# Side-chain changes in a minibinder against UPF0235 protein E3J40_04600

The target was UPF0235 protein E3J40_04600 from a Dehalococcoidia bacterium.

Target sequence: MEKEQVIVWVRVQPNASRNEVLGFKNGVLRVRIAAPPIKGKANQELIQYFSHILGIKKSTLTIAKGTTSKRKALGISGLTPDQVREQLAKLAMPKKGRPPV

Starting binder sequence: ESERLGREATRLFRAGVRVGMSIRRAESFMRAIIRARANGDLRLARRYVNDFWFHYVQLVFRNPEAEENFEELQEEEEAEQ

Backbone model:
């Protein structure tokens, strides 16, 4: 599958009490995932979480790199690059008191 | 914070060019960050920094030679700057 996709590098913190985007720094989106650090489960939860918060199908999301690593490349083919950038900016805004999704 | 953002703007210009970002685009990010800092709008300067990084990682993902540069920047960040 050589379909064009937008890449978001994420650093996953598993075993969290809830799914939460913590921030975007130096090209990496830090996220907490409410799933155990068993590779298949954390990856499934990550995809489900981003499907929900971006409003796109899970089938348009993939782990393009780092399936066994805390730092993963999330491939997004359901949105344009500008749409992804805008969504990340909203989710990772540094304002105090911004509610989690 | 302000002085750190100024030094970062120059560093980001170099990093962008190293991974194949056009000189014009790398300069655009650098100038935007410096101008926002000069105006005292540190929130806007940080937004431009984040926009730079978003564009940067698209280039890195499509250019395996550039991935080593990305890893170096992550290691420097973890070592506390």
């Amino acid at each position: 599958m050589e379909k064009e996709q937008v890449i978001v590098w994420v650093r996953v913190q598993p075993n969290a009490s809830r799914n939460e985007v913590l921030g975007f720094k130096n090209g990496v989106l830090r996220v907490r995932i409410a799933a155990p650090p068993i590779k298949g489960k954390a990856n499934q939860e990550l995809i489900q979480y981003f499907s929900h918060i971006l409003g796109i199908k899970k089938s348009t999301l993939t782990i393009a790199k780092g399936t066994t690593s805390k730092r993963k490349a999330l491939g997004i083919s359901g949105l344009t690059p500008d749409q992804v950038r805008e969504q990340l900016a909203k989710l990772a805004m540094p304002k105090k008191g911004r509610p989690p999704v | 914070e302000s002085e750190r953002l100024g030094r970062e703007a120059t560093r980001l210009f170099r990093a962008g060019v190293r991974v194949g970002m056009s000189i014009r685009r790398a300069e655009s990010f650098m100038r935007a960050i410096i101008r926002a800092r000069a105006n005292g709008d540190l929130r806007l300067a940080r937004r431009y920094v984040n926009d730079f990084w978003f564009h940067y990682v698209q280039l890195v993902f499509r250019n395996p030679e550039a991935e080593e540069n990305f890893e170096e920047l992550q290691e420097e960040e973890e070592a506390e700057q």

All structures and outcomes here were computed, and none was tested experimentally.

## Helix 3 and the target's hydrophobic surface

The first candidate combined N50L and V57G in helix 3 and, by the model's reckoning, was a far stronger binder than the starting design. N50 had touched only target F24, whereas leucine also reached L88, A89 and M93, a nonpolar patch suited to its side chain. Glycine gave up valine's packing against target W9 and G27 but made a backbone hydrogen bond to W9. Binder R43 and R46 also gained contact with target M93. Neither change could be credited alone, and both were carried forward in the new parent.

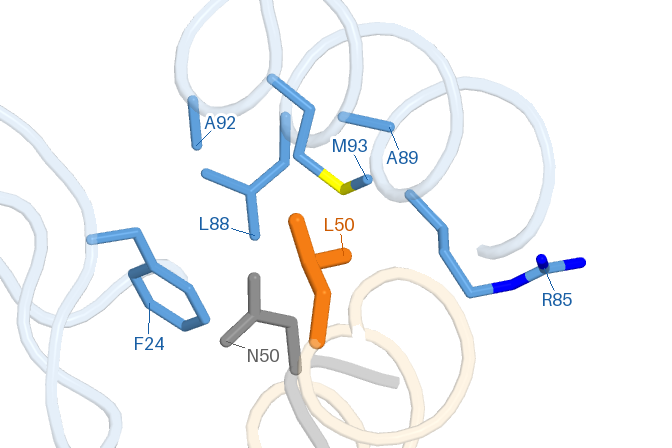
N50L beside target F24, R85, L88, A89, A92 and M93, with the old side chain gray, the new one orange and target residues blue. Here and below, any dashes link polar atoms that lie close in one sampled model; the text follows the consensus of the predictions, so the two can differ.

F54Q, also in helix 3, pushed predicted binding sharply downward. The phenylalanine had rested against target V6, P81, V84 and R85, and the glutamine variant could not be placed reliably on the target. A polar amide was probably a poor substitute for a ring on this largely nonpolar surface.

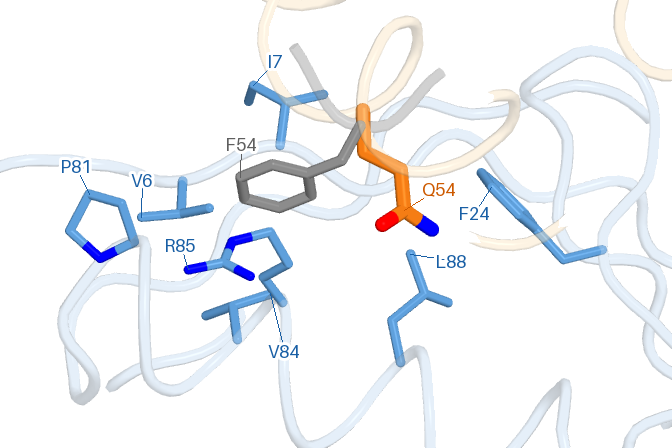
F54Q overlaid on the parent's pose, with target V6, I7, F24, P81, V84, R85 and L88.

With F61L, further along helix 3, the binder was expected to bind much less avidly than the parent. Leucine still met target I7, W9 and K65, but lost A64, A73 and the backbone hydrogen bond to K65. Binder R43 and R47 also left target M93. The smaller side chain apparently could not span the strands that the ring had covered.

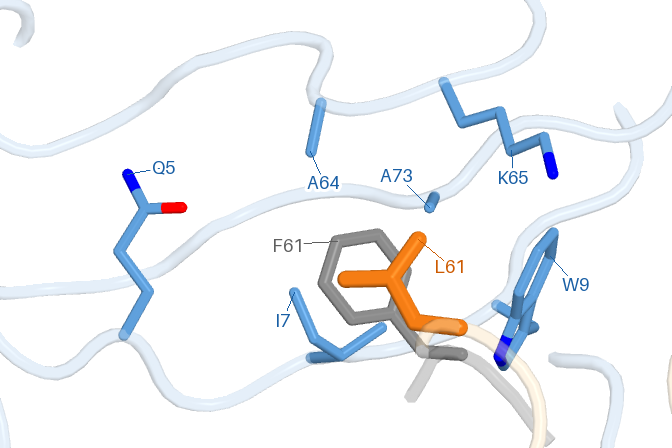
F61L among target Q5, I7, W9, A64, K65 and A73.

## Polar and nonpolar contacts across helices 3 and 4

With E71I in helix 4, the binder's modelled hold on the target loosened. The glutamate had formed a salt bridge with target R71, which isoleucine only grazed. Binder F70 also lost that arginine, and binder R43 lost target M93. Removing the charge pair was the likeliest cause.

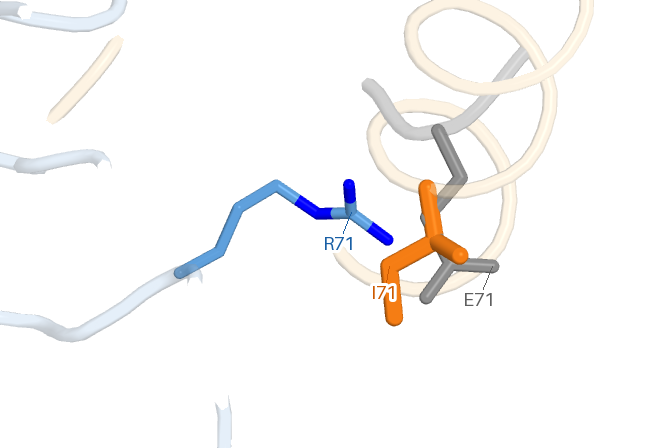
Binder change E71I beside target R71.

When R43A and Q58R were put into helix 3, predicted affinity fell steeply. In the parent, R43 and Q58 had lain against target M93 and I7, respectively, each hydrogen bonding to its partner's backbone. The candidate had no dependable bound arrangement. Arginine may have fitted poorly against the strand bearing target I7, but the two changes were not separated.

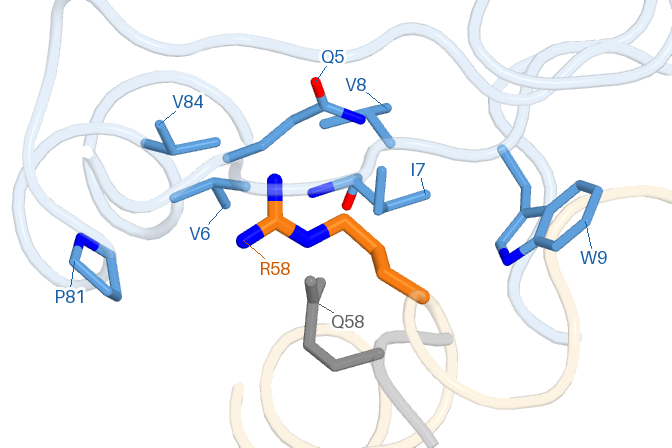
Q58R overlaid on the parent's pose, near target Q5 through W9, P81 and V84.

The effect of pairing F54Y in helix 3 with E78L in helix 4 was to weaken the predicted interaction. Tyrosine kept the ring's contacts with target V6, P81, V84 and R85. Leucine gave up a salt bridge to target R11 and merely brushed R30, while binder R43 and R46 lost target M93. Either the missing charge or a hydroxyl in nonpolar surroundings could have been responsible.

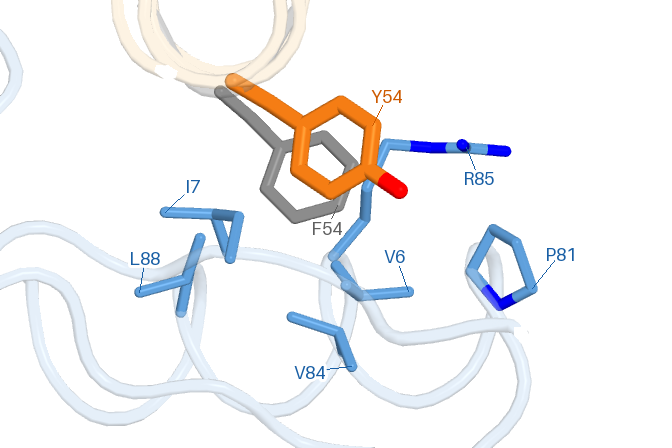
F54Y among target V6, I7, P81, V84, R85 and L88.

The candidate carrying F61K and E78V was, by the model's estimate, a far weaker binder than the parent. Of the target residues that F61 had covered, lysine retained only I7, and V78 had no lasting partner. Binder R11 gained a hydrogen bond to target N26, but binder L50 lost target L88 and binder E77 lost its salt bridge to target R30. Given the F61L result, removal of the ring probably contributed.

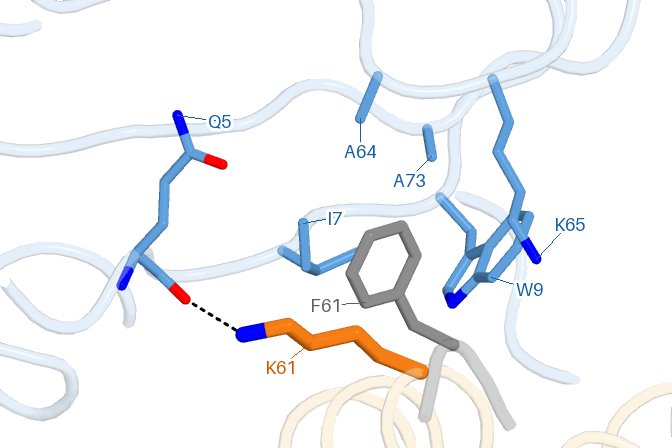
F61K among target Q5, I7, W9, A64, K65 and A73.

Together, R43N and R46Y in helix 3 moved computed binding downward. Asparagine lost the hydrogen bond to the backbone of target M93 and scarcely reached that residue, while tyrosine lay against target M93 and P100. Binder L50 exchanged target L88 for A92. The added contact with the target's C-terminal tail apparently did not make up for the losses.

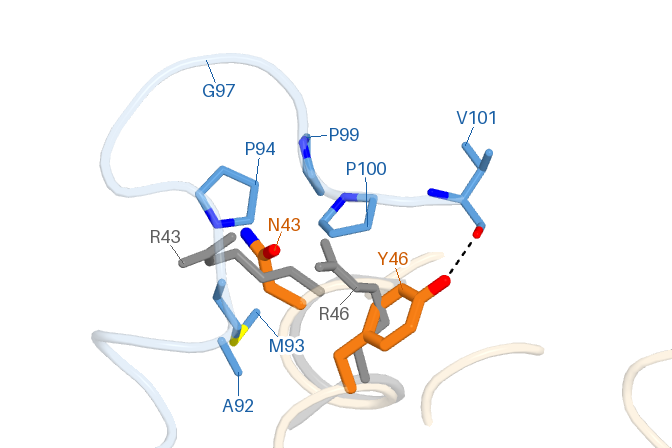
R43N and R46Y near target A92, M93, P94, G97, P99, P100 and V101.

With V60I in helix 3, the binder was predicted to bind less avidly. Both side chains rested on target W9. Binder E78 gained salt bridges to target K70 and R71, while binder R43 and R47 lost target M93 and A89, respectively. The extra bulk may have shifted the binder, but the contacts gave no clear explanation.

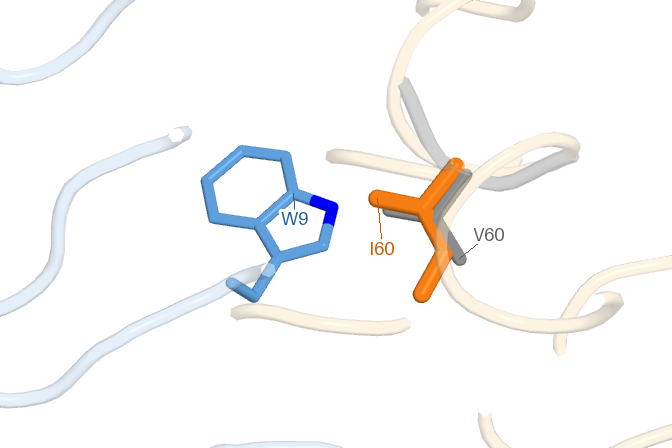
V60I beside target W9.

## Helix 4 and the target's polar surface

With E77V in helix 4, the predicted hold on the target tightened. Glutamate had formed salt bridges with target K25 and R30, whereas valine sat against the loop residue N26. Binder Q74 gained a hydrogen bond to target R71, and binder R43 and R46 let go of target M93. A compact side chain may have let the helix settle more favorably, outweighing the lost charge pairs. This candidate became the parent, adding E77V to N50L and V57G.

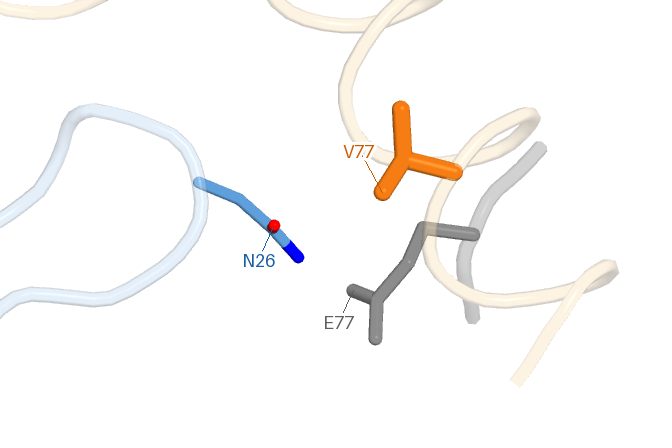
E77V beside target N26, with the previous binder overlaid on the new pose.

When V19A in helix 1 and E78D in helix 4 were introduced, computed affinity fell. Position 19 made no persistent target contact with either side chain. Aspartate formed a hydrogen bond to target N26, which E78 had only skimmed in this parent, so the contacts did not account for the decline.

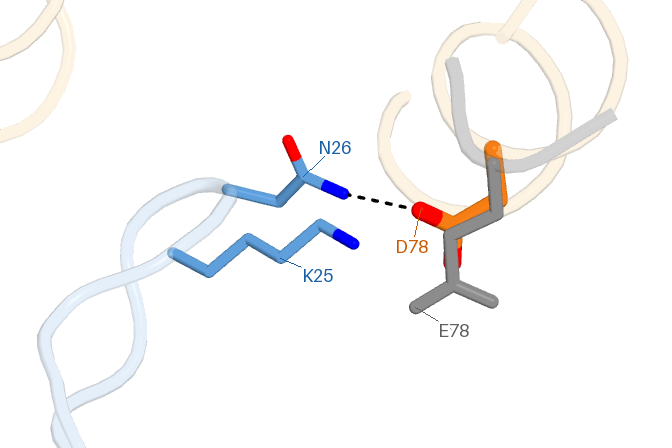
E78D beside target K25 and N26.

The consequence of E71R in helix 4 was a much weaker modelled interaction. The salt bridge to target R71 disappeared, and the new arginine found no stable partner. Binder R47, L50 and Q74 also lost contacts with target A89, L88 and R71, respectively. As with E71I, the missing negative charge probably mattered, here perhaps compounded by repulsion.

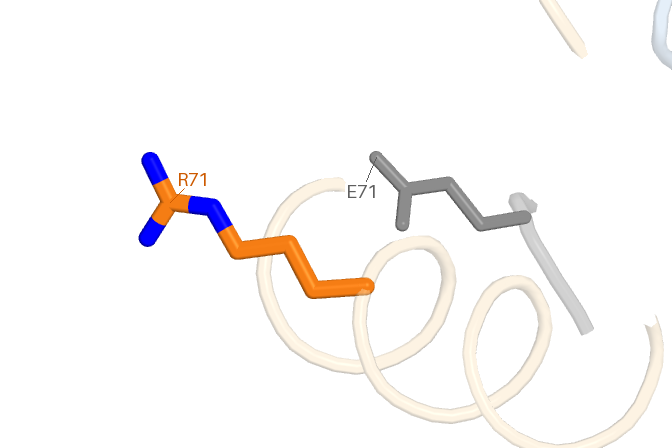
Binder change E71R, with the parent overlaid on the new pose and no target residue near enough to draw.

## Helix 3 and the periphery of the interface

The L50Y variant, altered in helix 3, was reckoned by the model to be a far weaker binder than the parent. Leucine had fitted among target F24, L88 and A89, but with tyrosine no trustworthy complex emerged. The site may have been too tight for a rigid ring or unsuited to its hydroxyl.

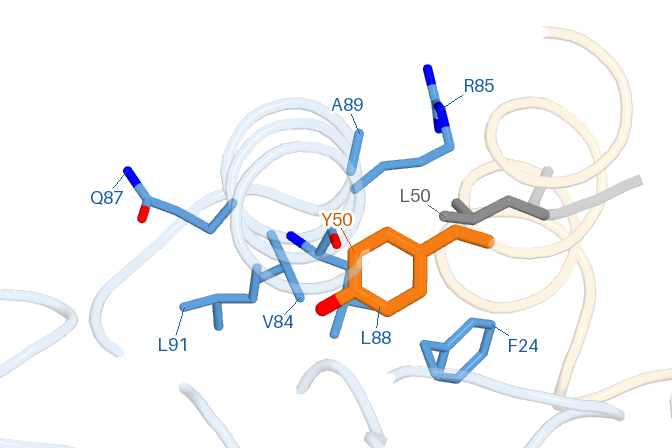
L50Y overlaid on the parent's pose, near target F24, V84, R85, Q87, L88, A89 and L91.

E65D with E78D, both in helix 4, drove predicted binding downward. Neither aspartate engaged the target consistently, although the glutamates had contributed little contact themselves. Binder R46, R47 and L50 gained target M93, while binder F54 lost target L88 and binder Q74 lost its hydrogen bond to target R71. The cost may therefore have been indirect.

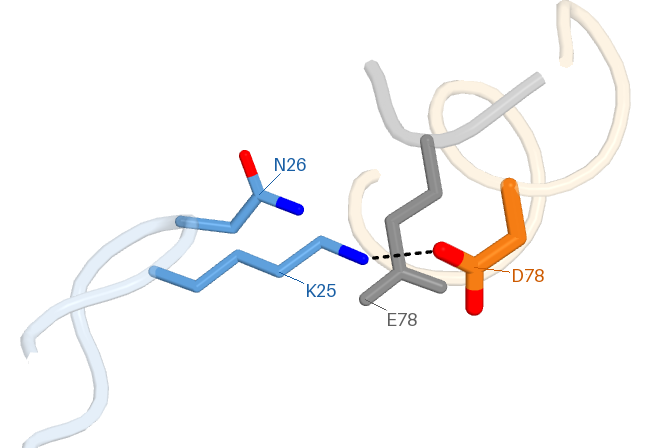
E78D near target K25 and N26.

With E75A in helix 4, the binder was expected to bind about as well as before. Neither side chain kept contact with the target, which probably explained the tolerance. The parent was retained.

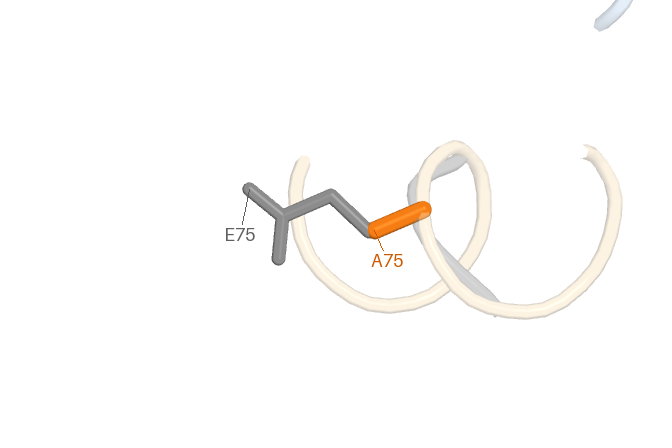
E75A, with no target residue close enough to show.

With G16S in helix 1 and E78D in helix 4, the modelled hold on the target was essentially unchanged. Position 16 had no regular target partner before or after. Aspartate formed a salt bridge to target K25 and a hydrogen bond to N26, and binder Q74 gained packing against that asparagine, while binder F54 lost target P81. The added polar contacts brought no evident net benefit, and neither change was kept.

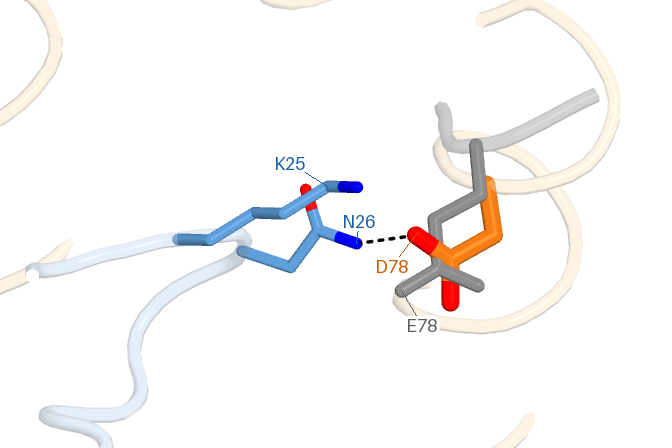
E78D alongside target K25 and N26.

## The interface as a whole

The best design carried N50L, V57G and E77V. It had a confidently modelled interface and was predicted to bind far better than the starting design.

Final binder sequence: ESERLGREATRLFRAGVRVGMSIRRAESFMRAIIRARANGDLRLARRYVLDFWFHYGQLVFRNPEAEENFEELQEEVEAEQ

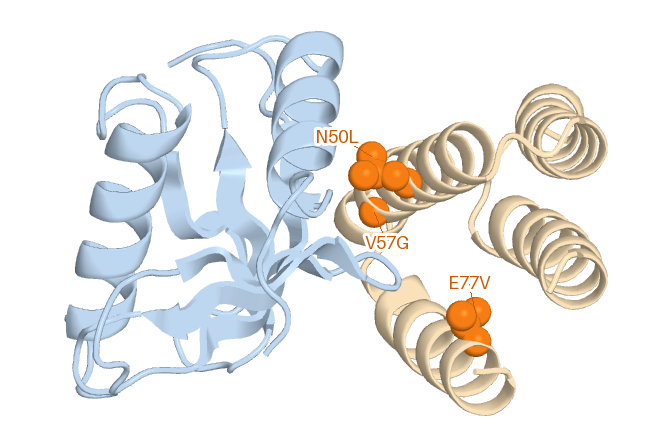
The final complex, with the target pale blue, the binder pale orange and the side chains changed by N50L, V57G and E77V as orange spheres.

The predictions favored a hydrophobic face on helix 3: leucine at 50 against target F24, L88 and A89, phenylalanine at 54 against target V6, P81, V84, R85 and L88, and phenylalanine at 61 across target I7, W9, A64, K65 and A73. Small residues appeared to suit the space beside target W9, with valine preferred to isoleucine at 60 and glycine at 57, although V57G was never tested alone. Binder Q58 hydrogen bonded to the backbone of target I7. Binder W53 and F70 added packing, and R47, D51 and E67 added salt bridges, but none of these five was varied.

On helix 4, the predictions favored glutamate at 71 opposite target R71 and valine at 77 against target N26, with binder Q74 hydrogen bonding to both target residues. Position 75 tolerated alanine, and no candidate altered at 78 improved on its parent. The changes to avoid were removing the ring at 54 or 61, placing tyrosine at 50, and removing or reversing the charge at 71.